# Fitting a helical minibinder to a tail assembly chaperone

This site on the tail assembly chaperone posed a problem of mixed chemistry. Aromatic and aliphatic side chains lay across its helices, interspersed with charges of both signs, and next to them ran a loop with exposed backbone groups and an acidic end. A binder had to cover the greasy surface without stranding the polar groups around it.

Target sequence: MATTRTSKAAAQAEDAAEEAVDEVWLKLQTENHIPPIVIKAPGHDVLTLVEPTKDQIDAWRNAKDVEAGERALFGDQFDLVHEIFDNKPVHIWENFNVMYLKHMFGTTGDDDLKG

Starting minibinder, 94 residues: SVREKLALVRQAMNYALYVIVKYERGGPAGVSADDIQFAVDGINRLRELLREAETERVRQSVIRALELIRKYAGKFAGDPDMRRLADLAEEILN

In silico complex, binder last:
Amino acid sequence: MATTRTSKAAAQAEDAAEEAVDEVWLKLQTENHIPPIVIKAPGHDVLTLVEPTKDQIDAWRNAKDVEAGERALFGDQFDLVHEIFDNKPVHIWENFNVMYLKHMFGTTGDDDLKG
Amino acid sequence: SVREKLALVRQAMNYALYVIVKYERGGPAGVSADDIQFAVDGINRLRELLREAETERVRQSVIRALELIRKYAGKFAGDPDMRRLADLAEEILN
Repeated sequence: MATTRTSKAAAQAEDAAEEAVDEVWLKLQTENHIPPIVIKAPGHDVLTLVEPTKDQIDAWRNAKDVEAGERALFGDQFDLVHEIFDNKPVHIWENFNVMYLKHMFGTTGDDDLKG
Repeated sequence: SVREKLALVRQAMNYALYVIVKYERGGPAGVSADDIQFAVDGINRLRELLREAETERVRQSVIRALELIRKYAGKFAGDPDMRRLADLAEEILN
């Protein structure tokens, strides 16, 4: 008899815990969301760079070479990034790199990395 | 090759800048001790690339990267870790 009352309370606690987990997951997904970088360069498909996952960042940090790191961060957009930027003056590539880091990992706006 | 060396310079610079921009977003709580060491490792890699530079183009690329790191980290020199990054870049430049 006591176990029946305890079992009902346990079921109610489990339902509340499930609901709380769903709320926490929703908050994690939506708070401080970083929107994709979208670049429409003349003559190219639209470049869309989504926020890298933790696994992509870890792969970038531990990459064996530059290409492996860039493939980790840019994913399926890697070839398009290089198609767009490889034939441009190097300062455009540098500007893109700074913008990417600030957008994904920093703040947008007032900071002047170029001086 | 020069192109390969320039890519290595950019990679090393980005390791440090990544940590500094994380600090800008989240302050001290936004960076770990492991992050700070990762940035230090990037700056020390720039030191090695400067010592190994065989062309003026690569040498200038490293100097430019270190100047940017010093400037950006220096904006937050009130924090000991950011000051450490700026001071390390300054040490290599001088």

All structures and effects here came from computation, and none from experiment. A script chose the swaps, and each design was compared with its parent, the best design up to that point.

## The binder's flanking helices and the target's loop

The first design was G42N + Y72L. Binder Gly42, in helix 2, had no steady target contact, while Tyr72, in helix 3, rested against target Leu113. Predicted affinity was higher, and this design became the parent. Asn42 still had no steady partner, Leu72 only grazed target Leu113, and binder Tyr15 picked up a contact with target Arg61. These contacts did not explain the gain, and neither swap was tested alone.

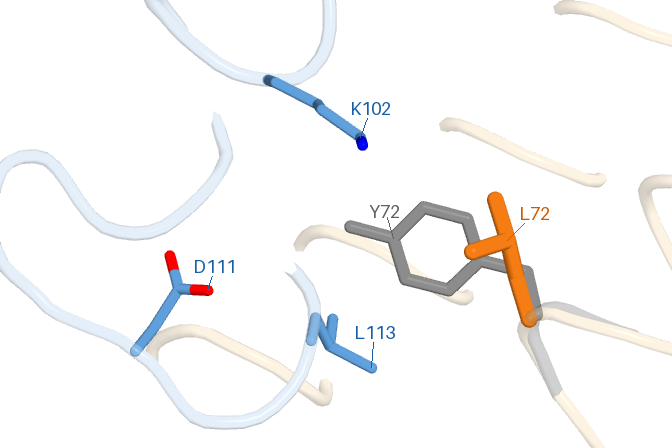
Y72L near target Lys102, Asp111 and Leu113, with the old side chain gray, the new one orange and the target's residues blue. Dashes in these pictures mark polar contacts in a single prediction; some don't hold up in repeat predictions, and the text doesn't count them.

E24D shortened a helix 1 glutamate that lay against target Thr107, close to the like charge of target Asp111. The design ranked about level with the parent, which stayed. Asp24 hydrogen-bonded to target Thr107 but sat near another acid, target Asp110, and binder Arg25 lost touch with target Ile34. Either acid length apparently suited this polar edge.

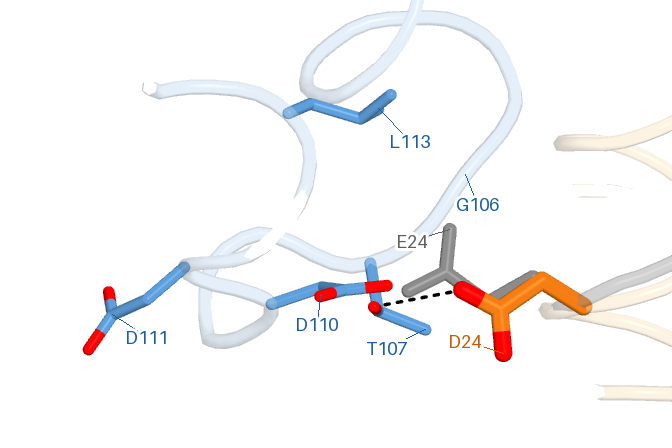
E24D beside target Thr107, Asp110 and Asp111.

## Helix 1 and the target's hydrophobic surface

Q11Y + V21I altered two points along helix 1, where Gln11 touched target Val66 and Val21 touched target Phe105 and Gly106. The modelled interaction got far weaker. No reliable pose emerged, so there were no new contacts to read. Both swaps added bulk, but the damage could not be assigned to either one.

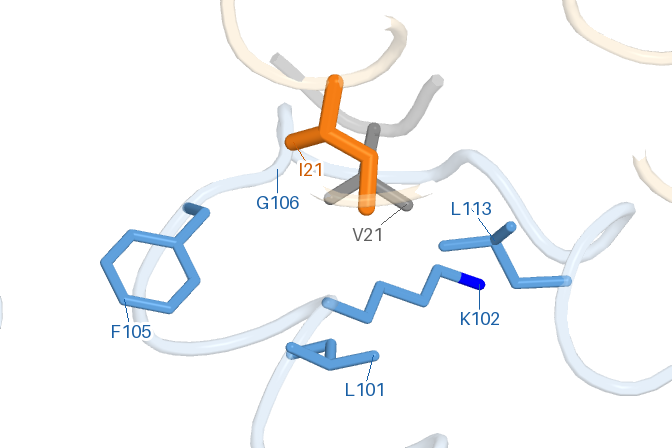
V21I among target Leu101, Lys102, Phe105 and Gly106.

Y18M replaced the binder tyrosine that nestled among target Ile57, Trp60, Arg61 and Phe105. This single swap was predicted to destabilize the complex severely, and the binder could no longer be placed with confidence. Hydrophobicity alone was evidently not enough. A flexible methionine probably could not reproduce the broad, rigid face that tyrosine offered to the target's rings and arginine.

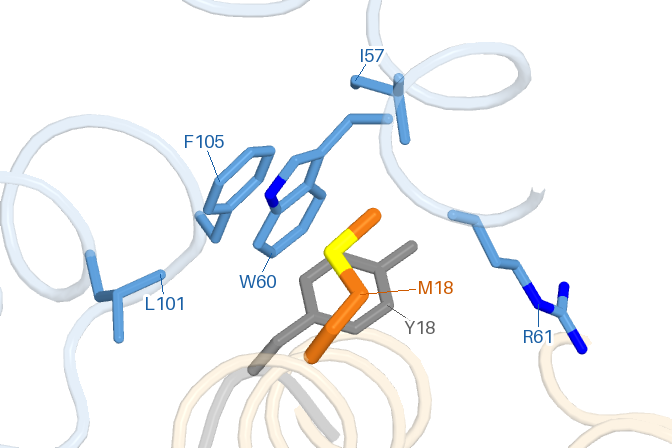
Y18M at target Ile57, Trp60, Arg61 and Phe105.

In R25V + F76W, the outgoing Arg25 had lain across target Ile34, Phe105 and Gly106 and hydrogen-bonded to the backbone of target Met104. Binder Phe76, in helix 3, had no steady target contact. The design ranked far lower. Val25 merely brushed target Phe105 and Thr107, Trp76 found no partner, and binder Arg10 gained a contact with target Asn97. Losing arginine's reach and hydrogen-bond donors was the likelier cause, although tryptophan might also have disturbed the binder's fold.

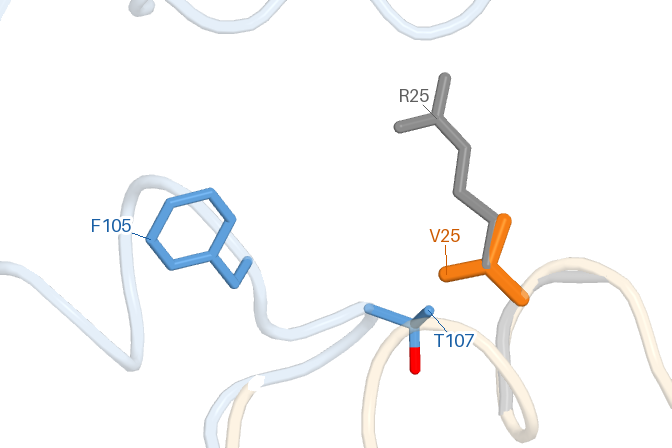
R25V near target Phe105 and Thr107, with the old binder laid onto the new pose.

Y18H + F76H put histidines in place of the binder's Tyr18, with its target neighbours Ile57, Trp60, Arg61 and Phe105, and the non-contacting Phe76. Predicted affinity was much lower. His18 kept all those neighbours except Ile57, and His76 made no steady contact. Binder Arg25 also lost target Ile34, Gly106 and the Met104 backbone bond. A smaller, more polar ring plausibly underfilled the site, consistent with the methionine result, though F76H may have contributed.

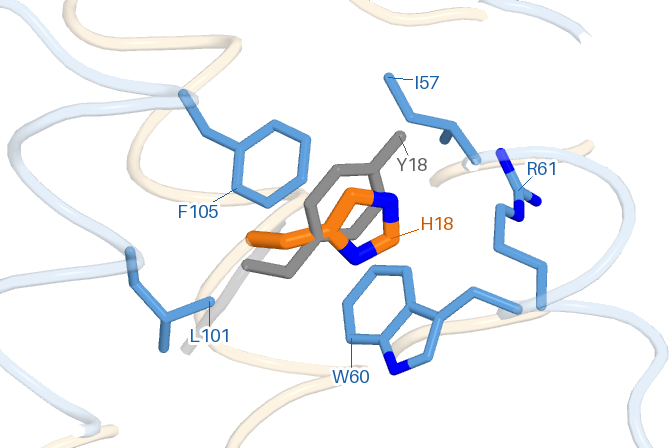
Y18H with target Ile57, Trp60, Arg61 and Phe105.

## Around target Arg61 and Val66, and back to the loop

Y15F + F38D changed two binder residues that leaned on target Arg61. Tyr15 also touched target Trp60 and hydrogen-bonded to its backbone, while Phe38 contributed from helix 2. The binder was predicted to bind far more weakly.

In a shifted pose, Phe15 kept the packing without the hydrogen bond, and Asp38 formed a salt bridge to target Arg61 while binder Asp34 lost its own. Binder Arg25 slipped off target Ile34 and Gly106, and binder Arg10 met target Asn97. Exchanging one salt bridge for another probably did little to repay the loss of a hydroxyl and a ring.

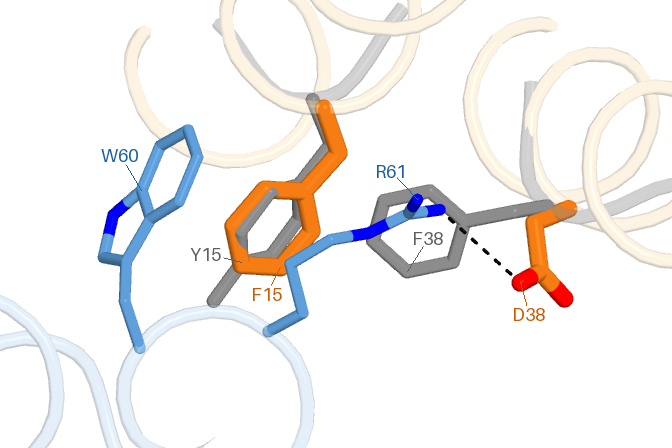
Y15F + F38D beside target Trp60 and Arg61.

A7I + R25H worked on opposite ends of helix 1. Ala7 had touched target Val66, and Arg25 had held target Ile34, Phe105, Gly106 and the Met104 backbone. The design fell far below the parent in the ranking and yielded no trustworthy pose. Like valine, histidine may have been too short to stand in for arginine, but crowding by binder Ile7 was also possible.

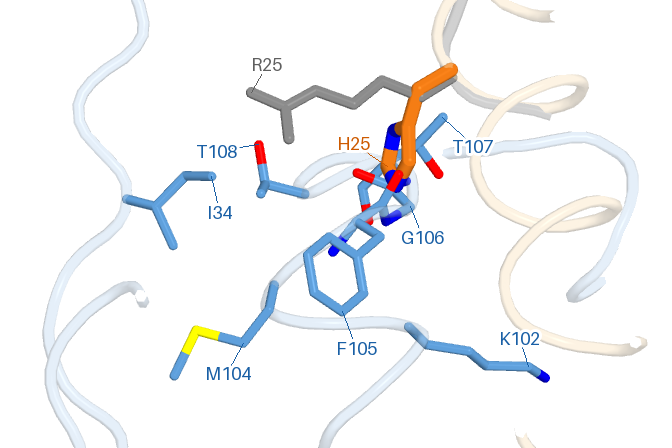
R25H near target Ile34, Met104, Phe105 and Gly106, with the variant laid onto the earlier design's pose.

Q11L + F38I put branched aliphatic side chains where binder Gln11 met target Val66 and binder Phe38 met target Arg61. The modelled interaction weakened sharply, leaving the binding geometry uncertain. Leucine beside valine looked chemically reasonable, whereas isoleucine lacked the flat face that can lie along an arginine. Either could have been responsible, since earlier swaps at both positions had also come in pairs.

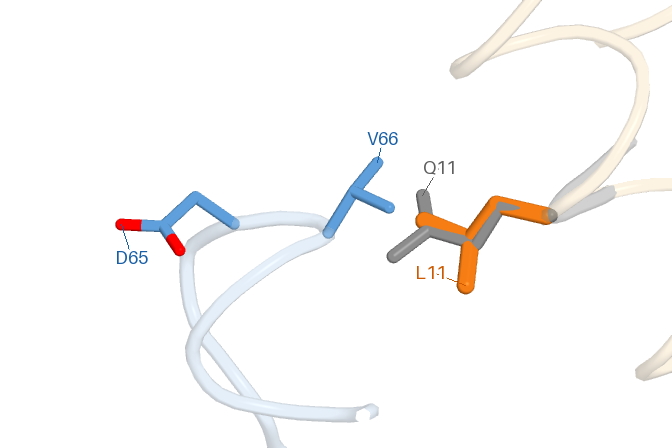
Q11L near target Asp65 and Val66, with the variant laid onto the earlier design's pose.

N14V + E24I removed two polar groups from helix 1. Asn14 had hydrogen-bonded to target Asn97 and touched target Leu101, and Glu24 had rested on target Thr107. A large destabilization of the complex was predicted, with no dependable pose. Neither new side chain could hydrogen-bond, so polar target groups may have been left unsatisfied.

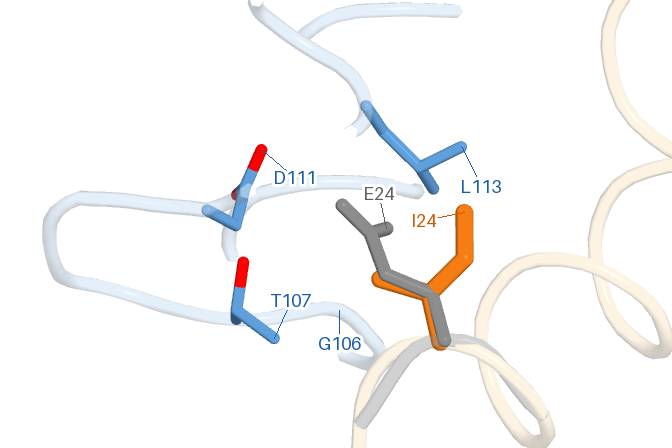
E24I near target Gly106, Thr107 and Asp111, with the variant laid onto the earlier design's pose.

E24W changed only that binder glutamate, next to target Thr107 and Asp111. Predicted affinity dropped steeply, and the model could not settle on a placement. Removing a like charge near the target's acids was therefore no benefit in this form. Since aspartate had been tolerated, the likely trouble was a bulky, largely nonpolar ring against a polar loop.

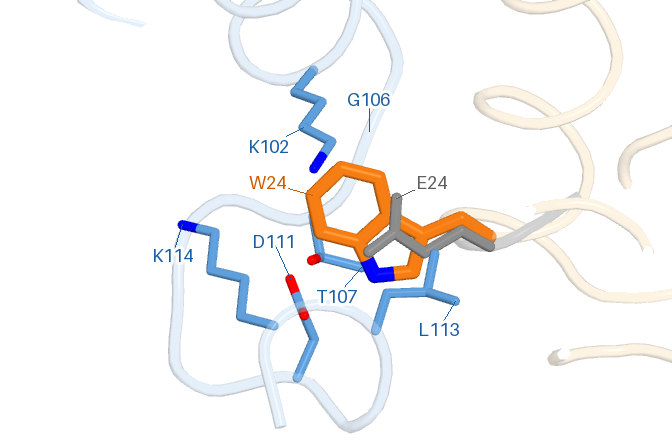
E24W near target Lys102, Thr107 and Asp111, with the variant laid onto the earlier design's pose.

D34Y + F38Y altered helix 2, where Asp34 formed a salt bridge with target Arg61 and Phe38 lay against the same arginine. The design ranked much lower and had no convincing pose. Tyrosine at binder position 34 could not supply the negative charge, a plausible cause, although the added hydroxyl at position 38 was not cleared of blame.

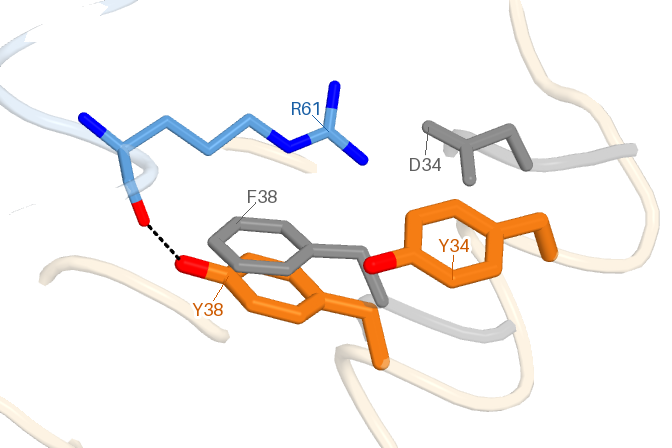
D34Y + F38Y around target Arg61.

## The target's acidic tail and the rim of the site

K75Y replaced a helix 3 lysine that only skimmed target Asp112. Predicted affinity was essentially unchanged, and the parent was retained. Tyr75 made no steady target contact, suggesting that little depended on this peripheral position in that parent.

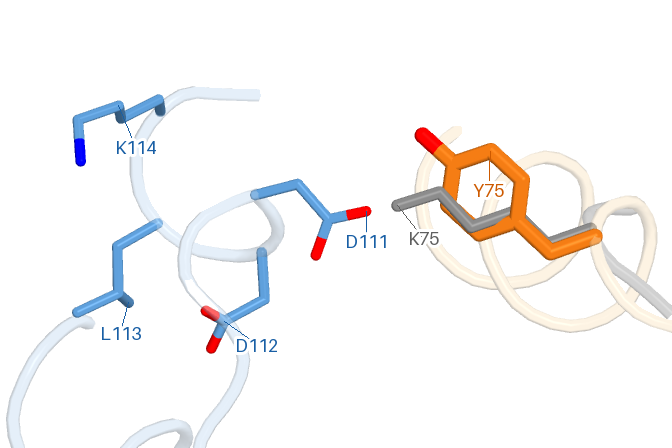
K75Y near target Asp111, Asp112, Leu113 and Lys114.

E24F + D34E swapped the binder glutamate on target Thr107 and the binder aspartate paired with target Arg61. This design was predicted to bind much more weakly, and its pose was unresolved. Glu34 preserved the charge, so suspicion fell more on Phe24, which resembled the earlier tryptophan. The longer acid might still have fitted poorly.

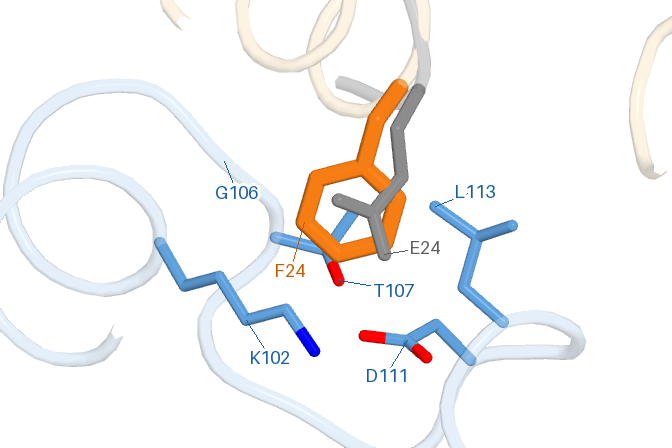
E24F near target Lys102, Thr107 and Asp111, with the variant laid onto the earlier design's pose.

## Along the target's Glu94 to Phe105 helix and into its tail

M13R + S61A changed binder Met13 in helix 1 and binder Ser61 in helix 3, neither of which had a steady target contact. The modelled interaction got stronger, and both swaps were carried into a new parent. Arg13 lightly touched target Glu94, Asn97 and Val98, while Ala61 stayed out of contact.

Elsewhere, binder Val21 reached target Leu113, binder Leu72 reached target Asp112, and binder Glu24 came near the like charge of target Asp110. A positive charge near target Glu94 may have helped, as may alanine's preference for helices, but the two were never separated.

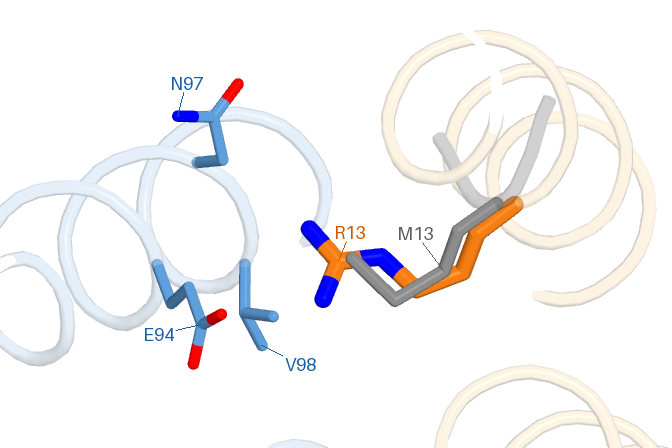
M13R beside target Glu94, Asn97 and Val98.

V21F enlarged the binder valine that now touched target Phe105, Gly106 and Leu113. The swap was predicted to stabilize the complex, and this design took over as parent. Phe21 spread across target Leu101, Lys102, Phe105 and Gly106. Binder Leu17 gained target Val98, and binder Glu24 gained a salt bridge to target Lys102 and a hydrogen bond to the Thr107 backbone. Target Leu113 lost contact with binder positions 21 and 68.

The ring probably filled space that valine had left open. Bulk alone was thus an unlikely explanation for Q11Y + V21I, where isoleucine's branched shape or the other swap could have been at fault.

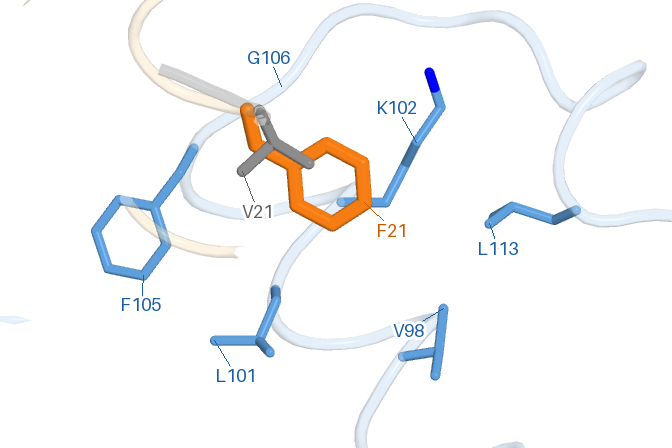
V21F among target Leu101, Lys102, Phe105 and Gly106.

K71R exchanged a helix 3 lysine that lay against target Asp112 and hydrogen-bonded to its backbone. The ranking hardly moved, so the parent kept its lysine. Arg71 bonded to the backbone of target Asp112 and Lys114, but the added bond brought no clear gain, perhaps because this end of the target was flexible and exposed.

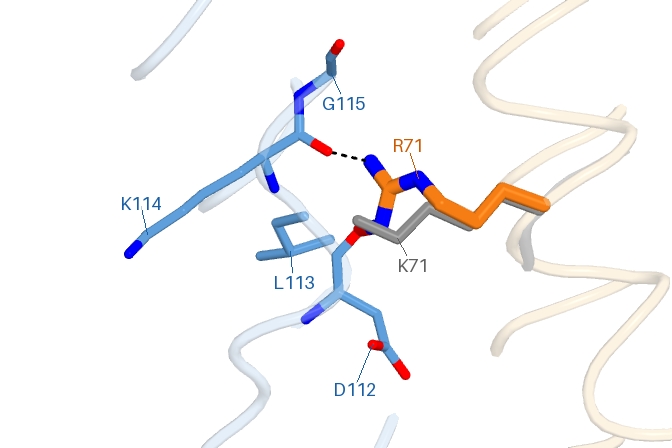
K71R beside target Asp112, Leu113 and Lys114.

## What the target wants from a binder

The best design carried M13R + V21F + G42N + S61A + Y72L. It ranked far above the start and had a confidently predicted interface, in which binder Arg10 and Arg13 both formed salt bridges with target Glu94.

Final sequence: SVREKLALVRQARNYALYVIFKYERGGPAGVSADDIQFAVDNINRLRELLREAETERVRQAVIRALELIRKLAGKFAGDPDMRRLADLAEEILN

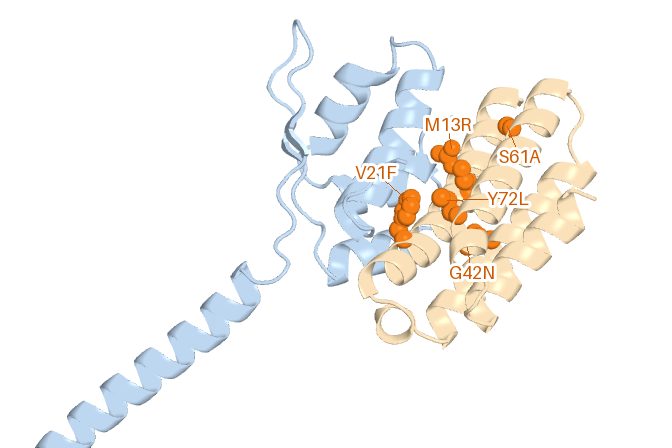
The final complex, with the target pale blue, the binder pale orange and side chains that differ from the start shown as orange spheres.

The predictions favored large aromatic rings in the middle of binder helix 1: tyrosine at position 18 against target Ile57, Trp60, Arg61 and Phe105, and phenylalanine at 21 over target Leu101 to Gly106. They also favored an acid at binder position 24 beside target Thr107. Single swaps supported each of these choices.

Paired swaps gave less certain support for the surrounding binder residues. These were Arg25 reaching the target backbone around Met104, Asn14 and Tyr15 as hydrogen-bond partners, Asp34 and Phe38 on target Arg61, Ala7 and Gln11 near target Val66, and Arg13 facing target Glu94. Binder positions 71 and 75 tolerated the replacements tried.

The predictions argued against a flexible or smaller side chain at binder position 18 and a bulky hydrophobe at 24. More tentatively, they discouraged shortening Arg25 or stripping polar groups from the binder's rim.